The target is a DUF7740 domain-containing protein from Caudoviricetes.

Target sequence: MDEKEQLVLEYYDCIMTCELSVAMARKFGEYENKALRSCCKMLGKRIKNDSIRRIIKGVQKANYPVGALAKIRREFDEACG

Starting antibody Fv, with heavy chain (HC) and light chain (LC) each numbered sequentially: VH: EVQLVQSGAEVKKPGESLKISCKGSGYRFTFGYLGWVRQMPGKGLEWMGIIFPLLDLIRYSPSFQGQVTISADKSITTAYLQWSSLKASDTAMYYCARSTEYKGDGFAYWGQGTLVTVSS VL: DIVMTQTPLSSPVTLGQPASISCRSSQSLLDDYGDNDLSWLQQRPGQPPRLLIYKASNRASGVPDRFSGSGAGTDFTLKISRVEAEDVGVYYCMQYVQPRLTFGGGTKVEIK

Predicted structure:
Amino acid sequence: MDEKEQLVLEYYDCIMTCELSVAMARKFGEYENKALRSCCKMLGKRIKNDSIRRIIKGVQKANYPVGALAKIRREFDEACG
Amino acid sequence: EVQLVQSGAEVKKPGESLKISCKGSGYRFTFGYLGWVRQMPGKGLEWMGIIFPLLDLIRYSPSFQGQVTISADKSITTAYLQWSSLKASDTAMYYCARSTEYKGDGFAYWGQGTLVTVSS
Amino acid sequence: DIVMTQTPLSSPVTLGQPASISCRSSQSLLDDYGDNDLSWLQQRPGQPPRLLIYKASNRASGVPDRFSGSGAGTDFTLKISRVEAEDVGVYYCMQYVQPRLTFGGGTKVEIK
């Protein structure tokens, strides 16, 4: 697997982890934006790629993190095809 | 391959504490939630509670709220079930099971079980 | 909490004949995505539970096609088209639409 494919998979994995956190927060009756901020904080400690880490921190710091997540998911899907 | 490996059988006396474990491997530990199930001798299955380890979101079944503690350590991909003071009525087989909502596999993965015997 | 009611409690069956197990829930198991969050589990004597069916009708990996699930909302059925000796055990339905999960009471399938 080349470096570009690994980066795309790592980025996709971060997006999916954030989306899962939102889905689970909803299922448990918890606030989605708060759960997403917590998820982003944890991912930020583990992400090695600076560009991915910056994007995830941007979601964490957004006024509406769930909306910011939806935007980066749309951009990711468009870039992949 | 996905595996859930539980800690070994326990023989305890009433009033003693106990913490049993369920170590997951072969999957992303935080991608989904894990539950604990009790089966008393000759009886059916009972959910005790579930945990979503990424966010430490926990829900207990009413019979078990305040009776046990469910927790997880993400760094070693391990979930725990813990009693502060065992009773003879805690004698049972205990299973852990895992599901992921987004994959829809409906608790496809089960541990081998941990037999806990509490007797004086 | 969602109450899961299984019938029958015991199902003695002649080898090679069909078996049918019913599960009724006190509330709809339909999730926000349009799936019914119901599983069927098999527990053979002395073994851990094994997933047979998830989302009401999807067979889990490695499960023979003689097992099928159907139903929606509050009424669900597990069918075994031709019971084999290895199918002896207790079958449970369970819901996972809510975080407070619940099982049905179980149905013992045995050879008569």

All structures and binding changes here come from a model's prediction of each variant's interface, not from measurement.

The first mutant carries HC F31->V in CDR-H1, and predicted binding is essentially unchanged. The phenylalanine lies across target D13, M16, T17 and L20, whereas the smaller valine reaches only L20. CDR-H2 also gives up contacts with target S21, A35 and C39. The ring seems to contribute less than its footprint suggests, and the starting design remains the running best.

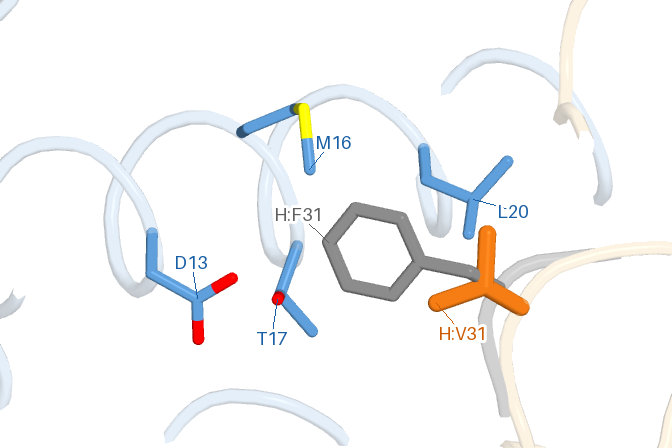
HC F31->V beside target D13, M16, T17 and L20, with the old side chain in gray, the new one in orange and target residues in blue. The close-ups each come from a single predicted structure, whose polar contacts are dashed; the text counts only contacts that most of the models share.

Together, HC G104->T in CDR-H3 and LC Y96->E and LC P99->A in CDR-L3 are predicted to boost binding greatly. HC T104 rests against target K27, where glycine had no stable contact, and LC E96 keeps the backbone hydrogen bond that tyrosine made to K27. LC A99 still touches target F28 and replaces proline's packing against K27 with a hydrogen bond between the backbones. Unlike proline, alanine has an amide hydrogen to donate, which may explain the new bond.

Elsewhere, HC Y102 gains a hydrogen bond to target D13, HC L55 meets target S38 and LC Y33 meets target A23, while HC L54 leaves target C39. No single edit can take the credit, and all three enter the running best.

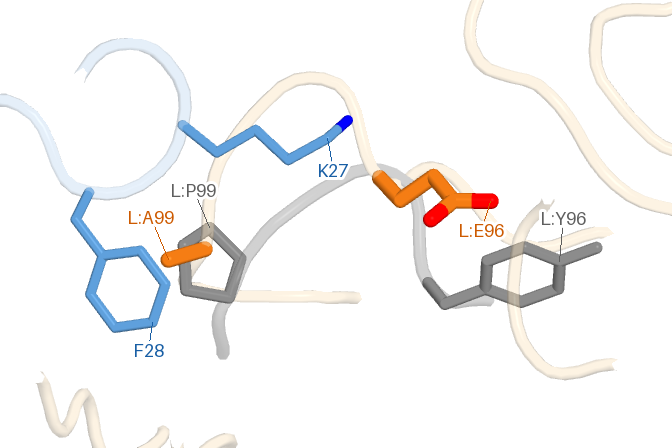
LC P99->A and LC Y96->E next to target K27 and F28.

HC F29->E in CDR-H1 is computed to be favorable. The phenylalanine had no lasting contact with the target, while the glutamate forms a salt bridge with target R46, and HC Y33 now reaches target L20. These gains plausibly outweigh the cost of bringing a negative charge near target D13. The edit is carried forward.

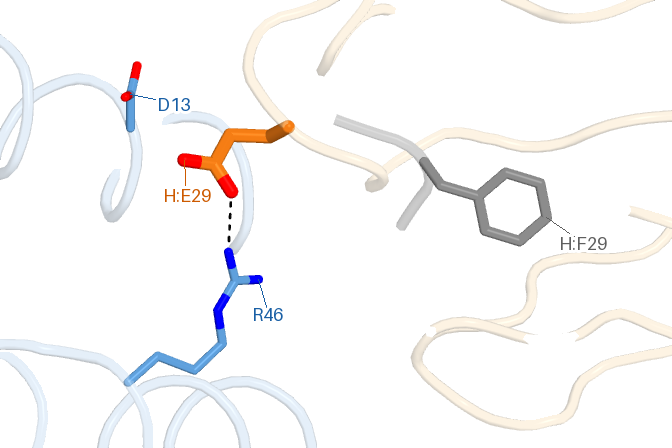
HC F29->E with target D13 and R46, the old binder superimposed on the new pose.

With HC K103->V in CDR-H3, predicted affinity is much lower. Lysine only grazes target M16 and L20, and valine settles against L20. However, HC Y33 loses that same leucine, and HC E29 loses its salt bridge to target R46. A branched side chain here may shift the loop enough to cost more than the local hydrophobic contact returns. The lysine stays.

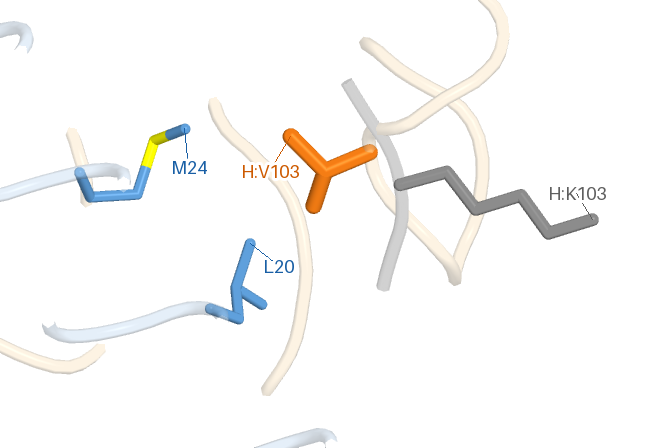
HC K103->V with target L20 and M24, the old binder superimposed on the new pose.

The mutant HC R59->H, in CDR-H2, underperforms the running best in silico. Arginine lies against target F28, hydrogen-bonds to its backbone and forms a salt bridge with target E30. Histidine keeps only the packing, probably because it is too short, and mostly uncharged, to reproduce the polar contacts. HC Y33 also loses target L20, and the edit is dropped.

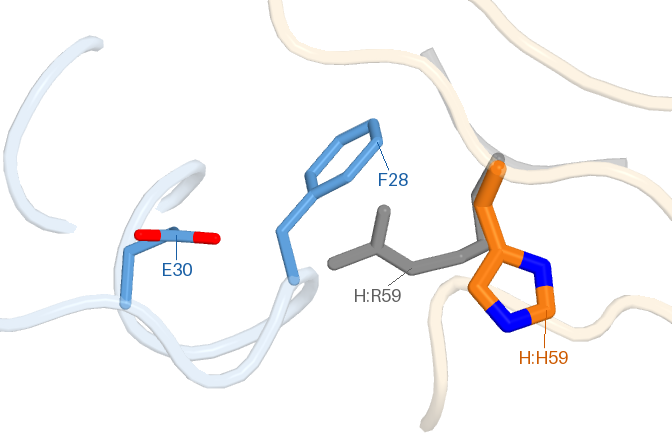
HC R59->H beside target F28 and E30.

LC A99->L is predicted to diminish binding sharply. Leucine touches target K27 and F28, much as the original proline did, but the backbone hydrogen bond to K27 disappears. So do the salt bridges from HC E29 to target R46 and from HC R59 to target E30, along with the contact between HC I50 and target F28. Leucine has an amide hydrogen too, so its bulk is the likely obstacle to a close approach of the backbones. Alanine is retained.

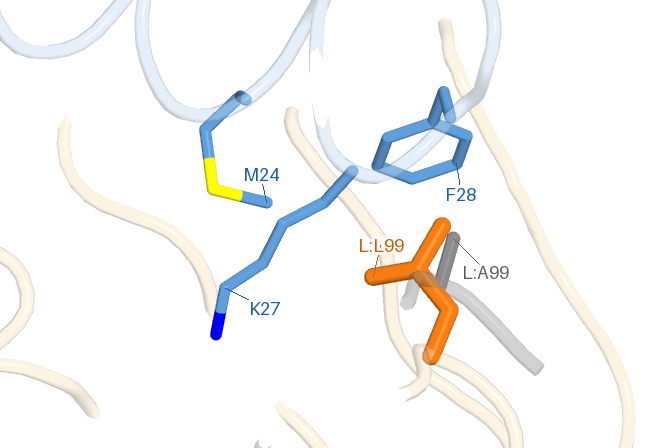
LC A99->L among target M24, K27 and F28.

HC F31->V returns, now on the current running best, and predicted binding is improved. In this background the phenylalanine contacts target T17 and R46, and valine keeps only T17. HC I50 also leaves target F28, and HC R59 loses its salt bridge to target E30, so the contacts do not explain the gain. The same edit was neutral in the starting design, which suggests that its effect depends on the surrounding sequence. It joins the running best.

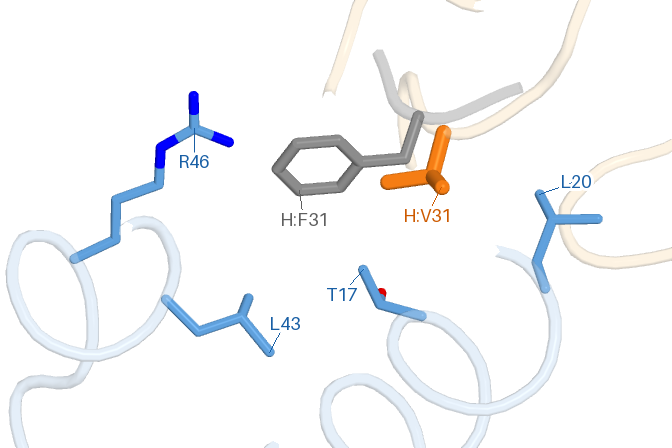
HC F31->V with target T17, L20, L43 and R46.

HC T100->D in CDR-H3 is computed to be strongly unfavorable. Neither residue holds a contact with the target, but nearby HC Y102 loses its hydrogen bond to target D13. The effect is probably indirect, with the added charge disturbing the loop that positions the tyrosine. The running best keeps threonine.

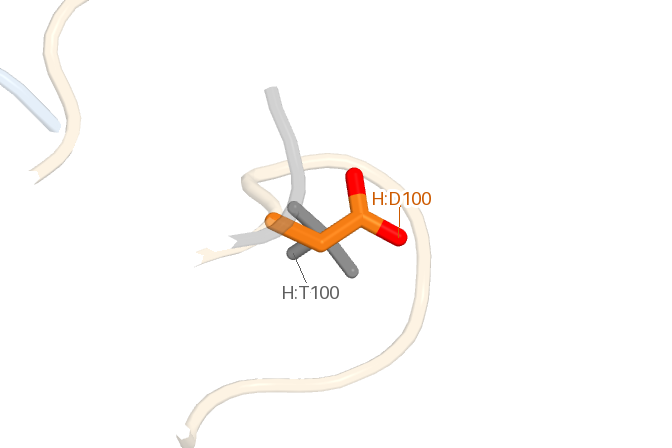
HC T100->D, the old binder superimposed on the new pose, with no target residue near enough to show.

Predicted binding is greatly reduced by HC R59->F. In the running best, arginine still touches target F28 and hydrogen-bonds to its backbone. The mutant cannot be placed reliably on the target, so its contacts are unknown. A phenylalanine side chain cannot make that hydrogen bond, and histidine also lost it, which points to a need for a long donor here. The edit is set aside.

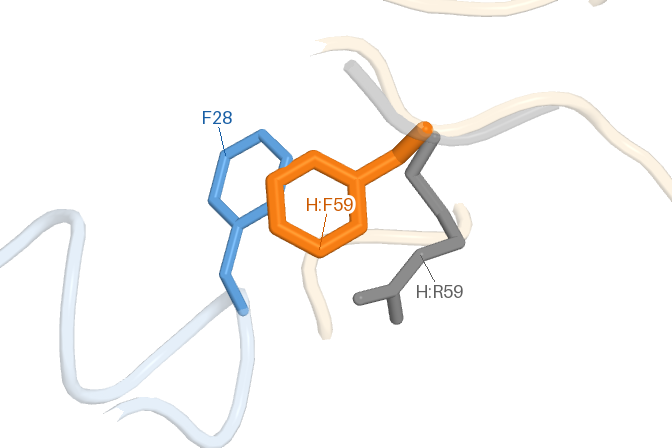
HC R59->F near target F28, the mutant superimposed on the earlier design's pose.

The mutant HC Y33->I, in CDR-H1, underperforms in silico by a wide margin. Tyrosine spans target L20 and M24, while isoleucine reaches only M24. In the same loop, HC R28 loses target L9 and HC V31 loses target T17. Gains elsewhere, including the restored salt bridge from HC R59 to target E30, do not compensate. The long, flat ring appears better suited to this hydrophobic helix face, and it stays.

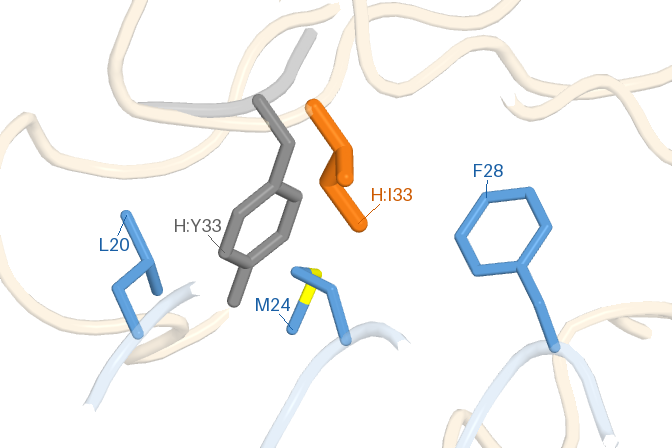
HC Y33->I beside target L20, M24 and F28.

After LC D32->Y in CDR-L1, predicted affinity is about the same. Both side chains lean against target R26, and tyrosine removes a negative charge close to target E32. That repulsion seems to matter little, or its relief is offset by losing an acid near the arginine. The running best is unchanged.

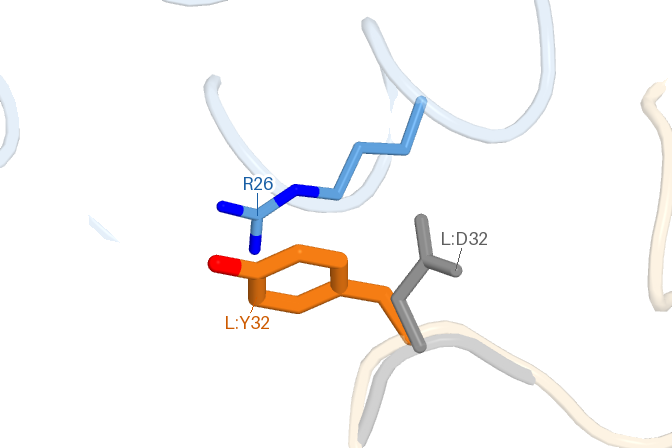
LC D32->Y next to target R26.

HC P53->L in CDR-H2 is predicted to diminish binding substantially. Neither side chain engages the target consistently, yet the contacts around it rearrange. HC T30 gains a hydrogen bond to target R46, and HC I50 and HC L54 pick up target F28 and C39, respectively. Meanwhile, HC R28 and HC V31 let go of target L9 and T17. Proline may hold its loop in a shape that also seats CDR-H1, and it is kept.

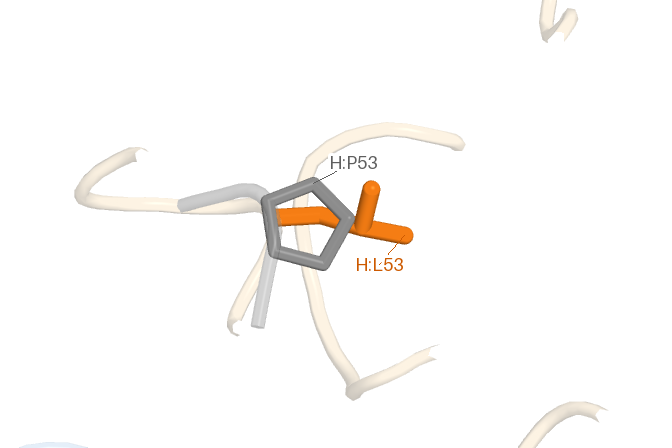
HC P53->L, with no target residue near enough to show.

The next mutant combines HC F52->V, HC K103->L and LC D32->E, and its predicted affinity is far lower. In the running best, HC F52 in CDR-H2 covers target L20, S21 and M24, HC K103 touches target M16, and LC D32 touches target R26. No dependable binding geometry emerges for the mutant. Losing the aromatic ring is a plausible cause, but the edits cannot be separated, and an earlier replacement of HC K103 was costly by itself. None is carried forward.

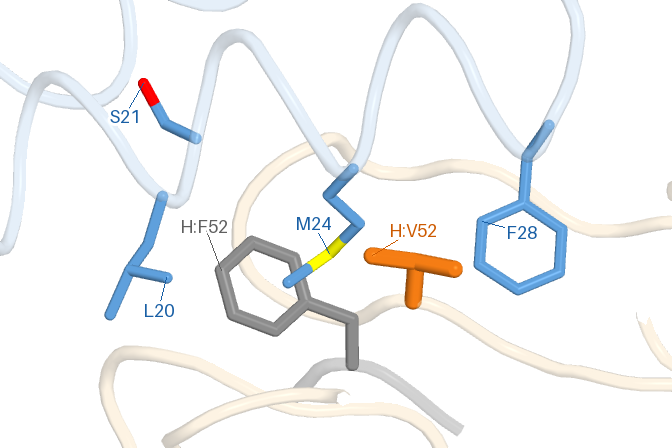
HC F52->V with target L20, S21, M24 and F28.

HC L57->V in CDR-H2 is computed to be highly unfavorable. Valine touches target F28 and E30 just as leucine does, so the differences lie elsewhere. HC F52 loses target L20 and S21, which HC V31 now contacts, and HC R28 leaves target L9 and comes near the like charge of target R46. The shorter side chain may keep its partners only by drawing the binder into a poorer position. Leucine remains.

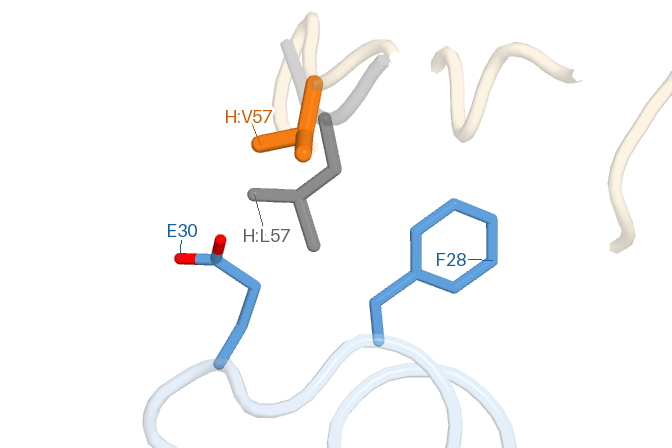
HC L57->V with target F28 and E30, the old binder superimposed on the new pose.

With HC F52->D, predicted binding is severely reduced. The ring that covered target L20, S21 and M24 is gone, and the modelled complex is too uncertain to read new contacts from. A small, charged side chain would probably leave this largely hydrophobic patch unfilled and be costly to bury. The edit is not kept.

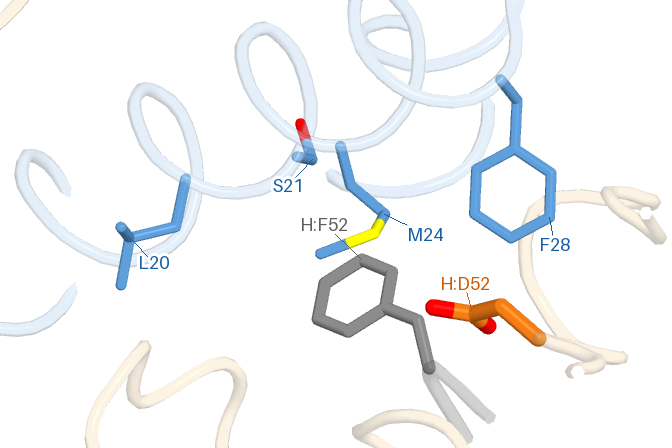
HC F52->D with target L20, S21, M24 and F28.

The best design overall carries HC F29->E, HC F31->V, HC G104->T, LC Y96->E and LC P99->A. It far outperforms the starting design in silico, and its interface is predicted with confidence.

Final sequence: VH: EVQLVQSGAEVKKPGESLKISCKGSGYRETVGYLGWVRQMPGKGLEWMGIIFPLLDLIRYSPSFQGQVTISADKSITTAYLQWSSLKASDTAMYYCARSTEYKTDGFAYWGQGTLVTVSS VL: DIVMTQTPLSSPVTLGQPASISCRSSQSLLDDYGDNDLSWLQQRPGQPPRLLIYKASNRASGVPDRFSGSGAGTDFTLKISRVEAEDVGVYYCMQEVQARLTFGGGTKVEIK

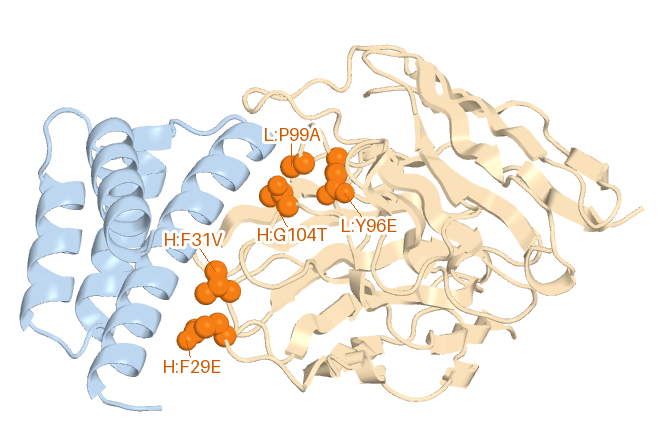
The final complex, with the target in pale blue, the binder in pale orange and the side chains that differ from the start as orange spheres.

Against this target, the predictions favor aromatic rings at HC Y33 and HC F52 over the helix face around target L20 and M24. Leucines flank them, with HC L55 against target S21, A35, S38 and C39, and HC L57 reaching target F28 and E30. Around target K27 and F28, they favor a close fit with hydrogen bonds: a small residue with a free backbone amide at LC 99, and arginine at HC 59 to reach the target backbone. HC T104, LC E96 and a salt bridge from LC D37 complete the surroundings of target K27, although their separate contributions are untested.

Near target D13, the preferred design has a hydrogen bond from HC Y102 and a salt bridge from HC R28. Glutamate is favored over phenylalanine at HC 29, even though its salt bridge to target R46 does not persist in the final model. Valine at HC 31 helps only with the earlier edits in place, and LC 32 accepts either aspartate or tyrosine.

The predictions argue against removing the central rings, shortening HC L57, replacing HC R59 with a ring or adding bulk at LC 99. They also favor leaving HC P53, HC T100 and HC K103 alone, since these appear to support the binding loops despite having little or no direct contact with the target.